Designing a nanobody against a dinitrogenase iron-molybdenum cofactor protein

The target, a dinitrogenase iron-molybdenum cofactor protein from Pseudomonadota: MAVTTVALTMQNKREITEHAGKCRNFLLVRFDRGQEVDRNWVKLSLEETFSQWGAPLPPGLDGIDALITRSAGPGLQLRLAAQKVRALITDISDPEQALGMFHRGELSAPIPSPWSPVIASHEGCGGHDCGCKH

The starting nanobody, numbered sequentially along its chain: EVQLVESGGGLVQAGGSLRLSCAASGFTVSKYYMYWYRQAPGKEREWVAAILPFGEIYYADSVKGRFTISRDNSKNTVYLQMNSLKPEDTAVYYCNVVDDDYGPDPFSYWGQGTQVTVSS

Modelled complex:
Amino acid sequence: MAVTTVALTMQNKREITEHAGKCRNFLLVRFDRGQEVDRNWVKLSLEETFSQWGAPLPPGLDGIDALITRSAGPGLQLRLAAQKVRALITDISDPEQALGMFHRGELSAPIPSPWSPVIASHEGCGGHDCGCKH
Amino acid sequence: EVQLVESGGGLVQAGGSLRLSCAASGFTVSKYYMYWYRQAPGKEREWVAAILPFGEIYYADSVKGRFTISRDNSKNTVYLQMNSLKPEDTAVYYCNVVDDDYGPDPFSYWGQGTQVTVSS
Repeated sequence: MAVTTVALTMQNKREITEHAGKCRNFLLVRFDRGQEVDRNWVKLSLEETFSQWGAPLPPGLDGIDALITRSAGPGLQLRLAAQKVRALITDISDPEQALGMFHRGELSAPIPSPWSPVIASHEGCGGHDCGCKH
Repeated sequence: EVQLVESGGGLVQAGGSLRLSCAASGFTVSKYYMYWYRQAPGKEREWVAAILPFGEIYYADSVKGRFTISRDNSKNTVYLQMNSLKPEDTAVYYCNVVDDDYGPDPFSYWGQGTQVTVSS
């Protein structure tokens, strides 16, 4: 079973914050076989944020499997999907609560709106996520 | 002040091509997320293509390989080259700009649309 790496947007270093595209402080948490095994902070310079960085993922965020945030625009969601990174937009501000829900599979991707870009569609899932990754 | 004007639509036979233009004013197209959407009669508006500030380009699966989005920053204009057109591509095509980095309510403007009709 591979290590799963989750990044949380935590600009104020206390809670999960909004505006993932402008965020500079990320908590990275790694899970192996469902157990947290490591965590570290990644701090981006102003030129390295998602909104300023010209490569698909900012430095230090290579290899993440999911991004947990309070908000992210549809363009950033497209970029993450293209890199096979799950964008998990949540109302939860407590990082430990969100990580617990993520670990239990209770923190799901947002429901697509008619106006949201979609990189891929699956016809076999009956109109809900049935474990297919994007 | 922000304005998007689509043009280039028309009637074309299946297998044909059209090039749509979206002329923008009031903002710089290279600084924002630019999109093409389309809406067929009786259907919901659906995303078609995107071009991002750093030149990354994305397509809906239904148009990938047939449509090409591009921009000309000197003319502040975004294009959609549509090749191998099918009757199911018949729709009003809209240009859309989004300020992707702000809030849960991203700033968004739409053009008036241009009609594309593909006959069999």

Every structure and every mutation's effect described here is a computer prediction, not a measurement.

1. Q: Would you expect F54Y/D100G to help this binder engage the target? A: No, it should hinder engagement. The binder's F54, in CDR2, rests against target Q52, W53 and G54, while D100, in CDR3, hydrogen-bonds to the backbone of target G75 and L76. Tyrosine adds a hydroxyl and glycine removes the carboxylate. Either could be responsible, and the variant cannot be placed reliably.

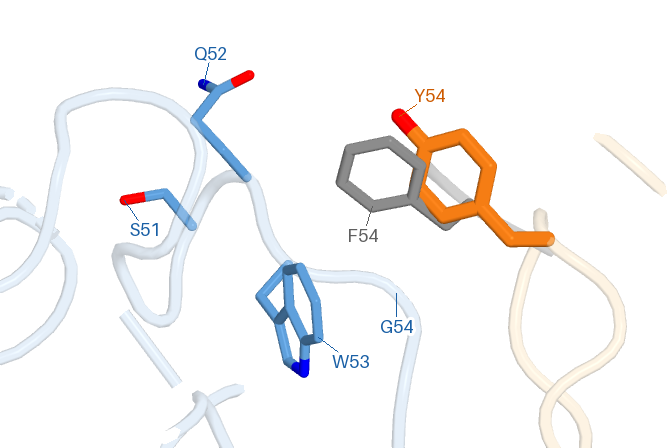
F54Y beside target S51, Q52, W53 and G54, with the old side chain gray, the new one orange and the target blue. Each close-up shows one of several predicted models, with close polar atoms joined by dashes; the text follows the consensus of the predictions, so the two can differ.

2. Q: Where does Y33H/P104E belong: stronger binder, weaker binder or no change? A: A stronger binder, by prediction, so both mutations are carried forward. In CDR1, the smaller histidine lies against target G75, as tyrosine did. P104 only grazed target E18 and S71, and glutamate finds no lasting partner here. The binder shifts and its L52 leaves target R79, so the contacts don't explain the gain.

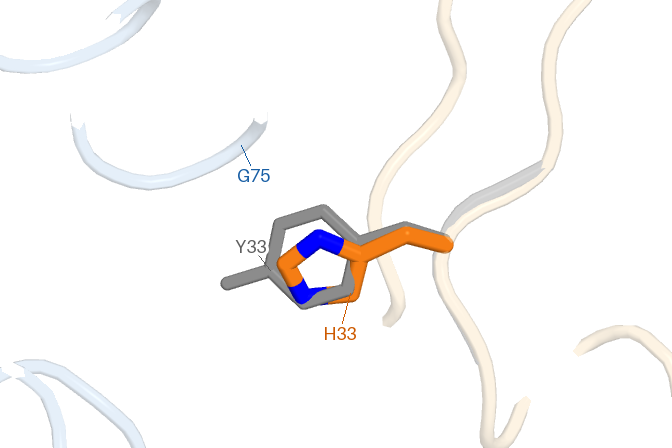
Y33H near target G75, with the old binder overlaid on the new pose.

3. Q: Is E56D/F107V an improvement or a regression over the best design so far? A: A large predicted regression, with no dependable pose. The binder's E56, in CDR2, forms a salt bridge with target R79. Aspartate keeps the charge but is one carbon shorter and may not reach. F107 has no steady hold on the target, though it could support CDR3.

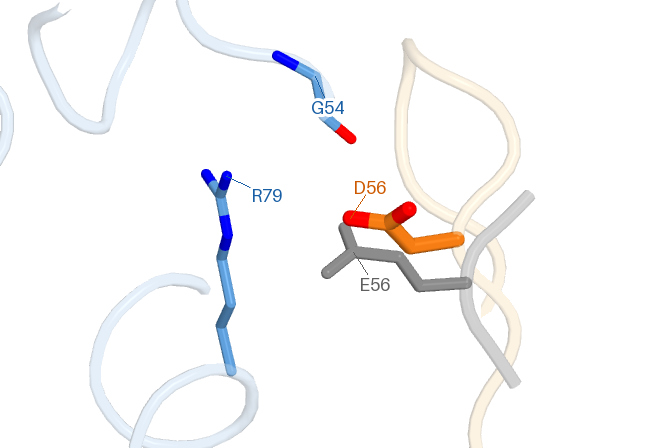
E56D with target G54 and R79.

4. Q: What's the verdict on Y35W/D100I? A: Unfavourable, with much weaker predicted binding. The binder's Y35, in CDR1, touches target P74 and hydrogen-bonds to the G75 backbone, while D100 sits against target G73. Tryptophan is bulkier and lacks the hydroxyl, and isoleucine is branched and nonpolar. Both may fit poorly against exposed backbone, but the variant's position is too uncertain to tell.

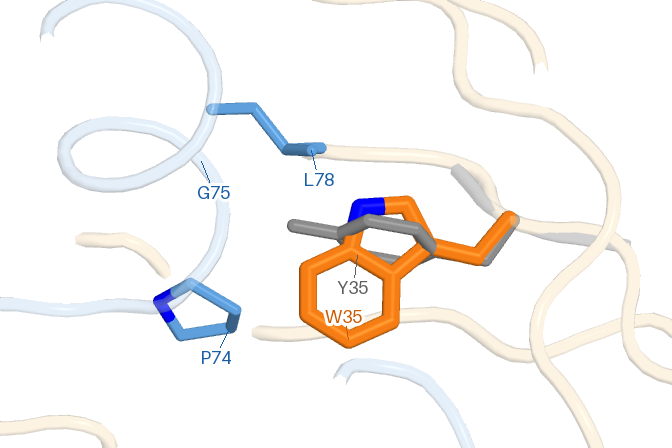
Y35W near target P74, G75 and L78, with the variant overlaid on the earlier pose.

5. Q: Should V98N/G103P bind worse than the best design so far? A: No, it is predicted to bind far better, and both mutations stay. In CDR3, G103 only brushed target H19 and K22, whereas proline settles against target A72 and G73. N98 grazes target P74, where valine had no steady contact. As the binder shifts, its L52 regains target R79, and its D100 gains contact with target G75 and a backbone-to-backbone hydrogen bond with G73. Proline may stiffen the loop into a useful shape, though asparagine could contribute too.

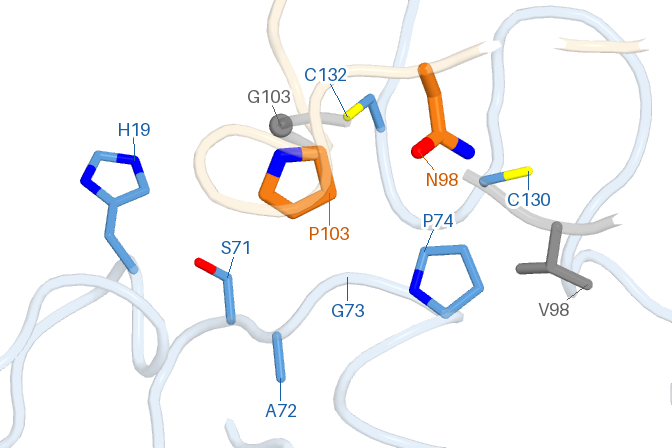
G103P and V98N with target residues including H19, A72, G73 and P74.

6. Q: Would you expect E56Q/D105A to help engagement? A: No, it should hinder it severely, and no trustworthy pose emerges. Glutamine matches the length of the binder's E56 but lacks the charge for a salt bridge to target R79. D105 has no regular target partner. Together with step 3, this suggests that position 56 needs both reach and charge, although neither step changes it alone.

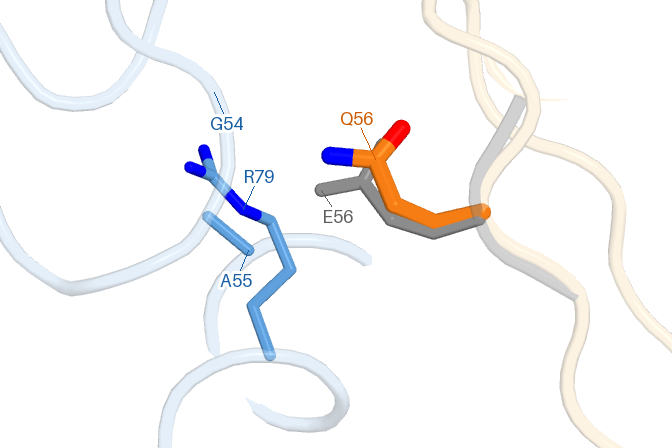
E56Q near target G54, A55 and R79, with the variant overlaid on the earlier pose.

7. Q: Which bin suits H33Y/P103G: stronger, weaker or unchanged? A: Much weaker, as modelled. Both mutations restore starting residues. Tyrosine still meets target G75, but glycine gives up proline's contact with target A72 and G73 and merely skims H19. The binder's D100 loses its backbone bond to target G73, and its Y102 leaves target H19 and K22. New contacts, including a hydrogen bond from binder D101 to target H19, apparently don't compensate.

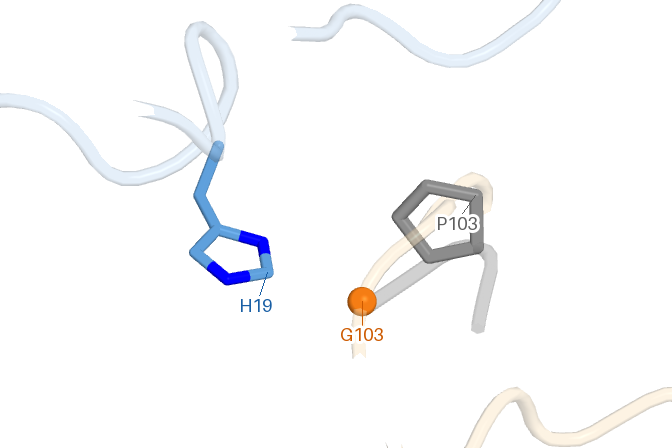
P103G near target H19, with the old binder overlaid on the new pose.

8. Q: Is D101Y/Y109L an improvement or a regression? A: A steep regression in predicted binding, leaving the pose uncertain. The binder's D101 lies against target K22 and hydrogen-bonds to target S51. A small, negative side chain plausibly suits that spot beside a lysine better than a large, neutral ring. Y109 makes no lasting target contact, but its replacement may also matter.

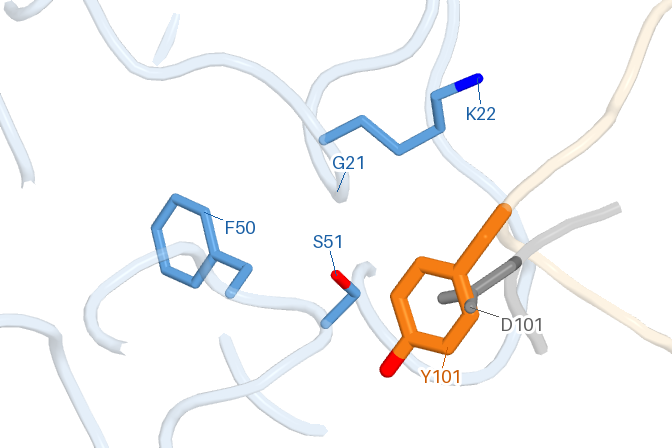
D101Y with target G21, K22, F50 and S51.

9. Q: What's the verdict on F54L/P103G? A: Unfavourable, as predicted binding weakens. The binder's F54 covered target Q52, W53 and G54, but leucine only brushes the last two, suggesting that a flat ring fits better. Glycine again trades target A72 and G73 for a glance at H19. Binder D101 finds new hydrogen bonds but leaves target K22, and D100 loses its backbone bond to target G73. That bond has now vanished both times proline was removed.

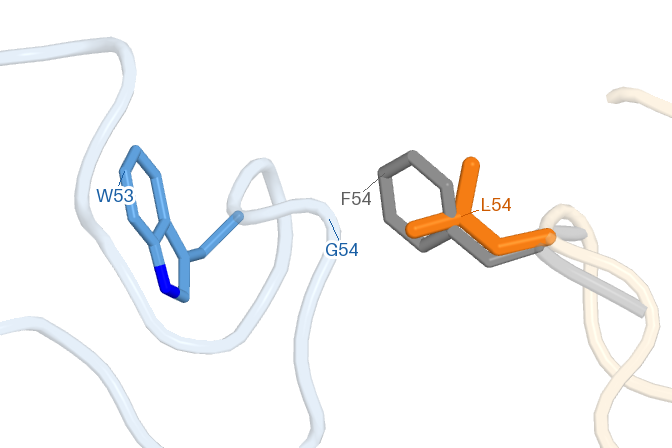
F54L near target W53 and G54, with the old binder overlaid on the new pose.

10. Q: Should Y58W/Y109F bind worse than the best design so far? A: Yes, it is expected to be far worse. The binder's Y58, in CDR2, spans L78, R79 and A82 on a target helix. Tryptophan keeps L78 and A82 but misses R79, perhaps because the wider ring sits differently. The binder shifts, and its framework W47 swaps target P117 for W115. Position 109 has no steady target contact with either ring.

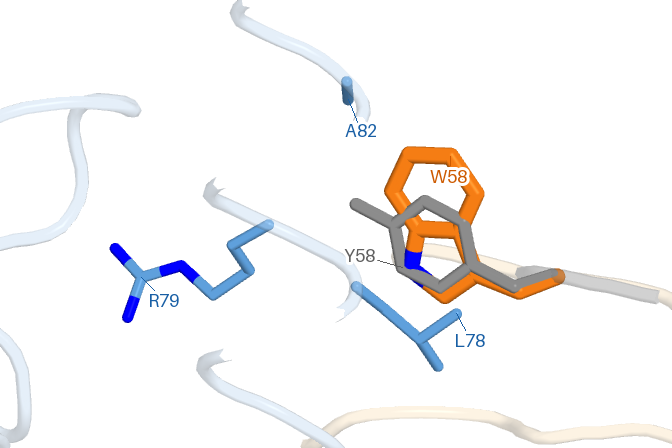
Y58W near target L78, R79 and A82, with the old binder overlaid on the new pose.

11. Q: Would you expect Y35K/F54M to help the binder engage? A: No, it should be a major hindrance. Two binder rings become flexible chains, putting at risk Y35's hydrogen bond to the target G75 backbone and F54's fit against target Q52, W53 and G54. Lysine may also bring an unwelcome charge into the interface. With no reliable pose, these explanations remain guesses.

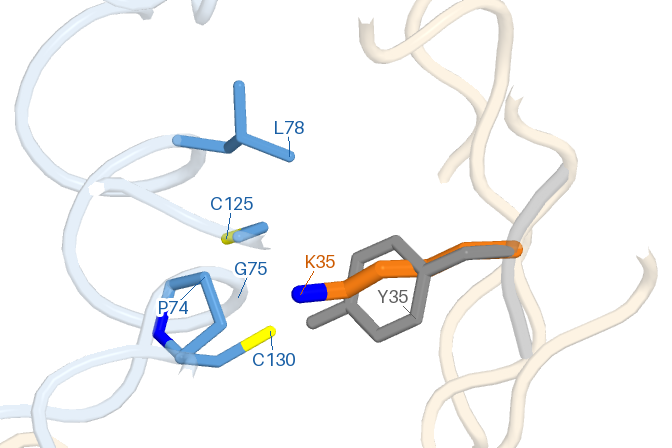
Y35K near target residues including P74, G75 and L78, with the variant overlaid on the earlier pose.

12. Q: Is F54Y/Y58W stronger, weaker or unchanged? A: Far weaker in the prediction, with no convincing placement. Both binder positions stay aromatic but grow, 54 where it faced target Q52, W53 and G54, and 58 where it faced target L78, R79 and A82. Each mutation has already lost with a different partner, which hints that the exact ring shapes matter.

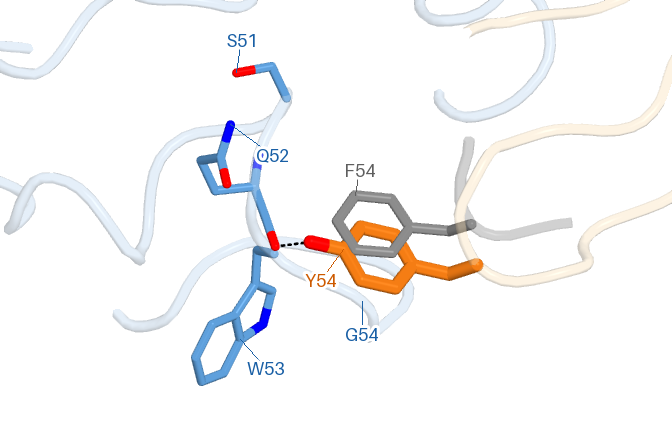
F54Y with target S51, Q52, W53 and G54.

13. Q: Is Y102L/S108T an improvement or a regression? A: A predicted regression. The binder's Y102 leans on target H19 and K22, partners that suit an aromatic ring, while leucine just grazes H19. Position 108 has no steady partner before or after. Binder D100 picks up target P74 but loses its backbone bond to G73, and binder P103 and L52 leave target G73 and R79 respectively. The tyrosine may help position the whole loop.

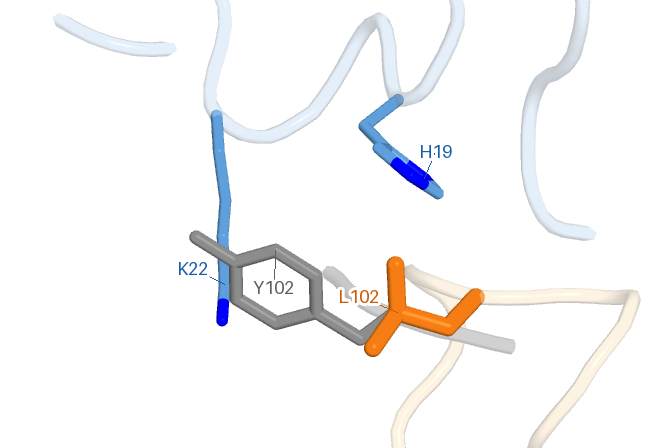
Y102L with target H19 and K22.

14. Q: What's the verdict on H33F/P106R? A: Unfavourable, with a large drop in predicted binding. Phenylalanine touches target G75 just as histidine did, and neither residue at 106 holds the target. The binder shifts, its L52 losing target G75 and its D100 gaining target P74. These small changes don't explain so large a drop. Position 33 may prefer a smaller ring, or CDR3 may need P106 for its shape.

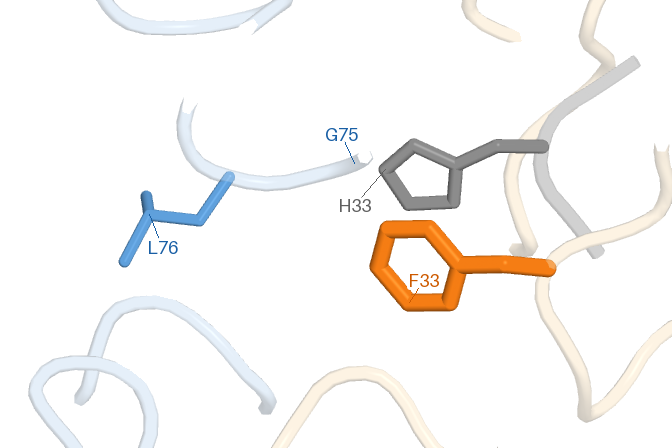
H33F with target G75 and L76.

15. Q: Should D105S/S108N bind worse than the best design so far? A: No, it is predicted to bind better, and both mutations are kept. Neither CDR3 position makes steady target contact, before or after. The pose moves and the binder's W47 loses target P117, so the contacts offer no explanation. Removing a negative charge or altering the loop's shape might help indirectly.

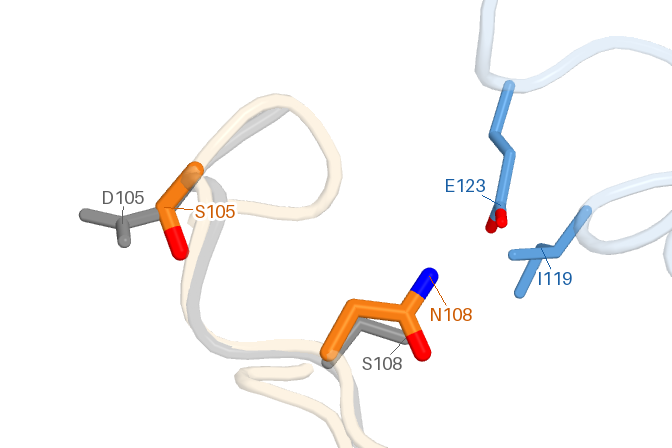
S108N and D105S with target I119 and E123, the old binder overlaid on the new pose.

16. Q: Would you expect Y58P/Y102R to help engagement? A: No, it should hinder it greatly. Of Y58's target partners, proline keeps only L78, losing R79 and A82. Arginine at 102 keeps target H19 but loses K22, whose positive charge may repel it. The shifted binder gains contacts from its Y35 to target G75 and its F54 to target S51, which seem a poor exchange for two tyrosines.

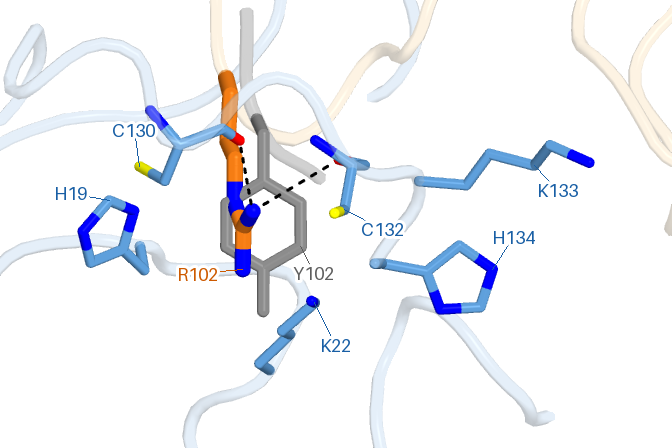
Y102R near target residues including H19 and K22, with the old binder overlaid on the new pose.

The best design overall comes from step 15 and carries Y33H/V98N/G103P/P104E/D105S/S108N. It has a confidently modelled interface and is predicted to bind far better than the start.

Its sequence: EVQLVESGGGLVQAGGSLRLSCAASGFTVSKYHMYWYRQAPGKEREWVAAILPFGEIYYADSVKGRFTISRDNSKNTVYLQMNSLKPEDTAVYYCNVNDDDYPESPFNYWGQGTQVTVSS

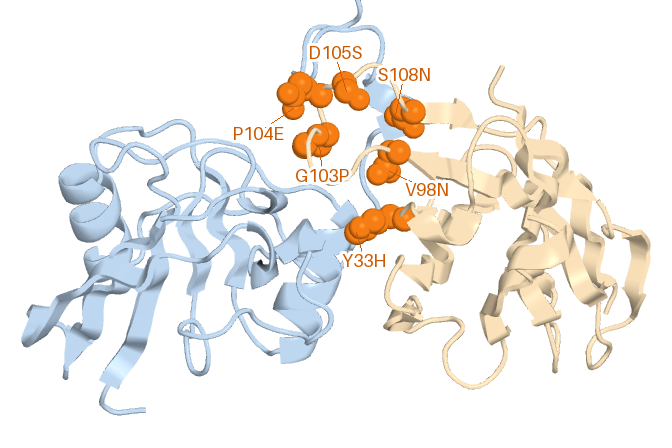
The final complex, with the target pale blue, the binder pale orange and side chains that differ from the start as orange spheres.

So what does this target want? Mutations came in pairs, so each position's role is an inference. The predictions favor a close fit around target G73 to L76, where a loop enters a helix and glycines leave the backbone accessible. On the binder, that means a compact histidine at 33, tyrosine at 35 and aspartate at 100 for backbone hydrogen bonds, and proline at 103 against target G73.

In CDR2, they favor phenylalanine at 54 against target Q52, W53 and G54, a full-length glutamate at 56 for target R79, and tyrosine at 58 along the same helix. The binder's L52 and W47, never varied, add hydrophobic contact. In CDR3, they favor aspartate at 101 by target K22 and S51, and tyrosine at 102 against target H19 and K22. Binder E104 ends up hydrogen-bonded to target H19, though close to the like-charged E18.

The predictions argue against shortening or neutralizing the binder's E56, replacing its rings at 35, 54, 58 and 102, enlarging H33, exchanging D100 or D101 for uncharged residues, or returning P103 to glycine. The gains come from leaving the main anchors intact and adjusting the residues around them, mostly in CDR3.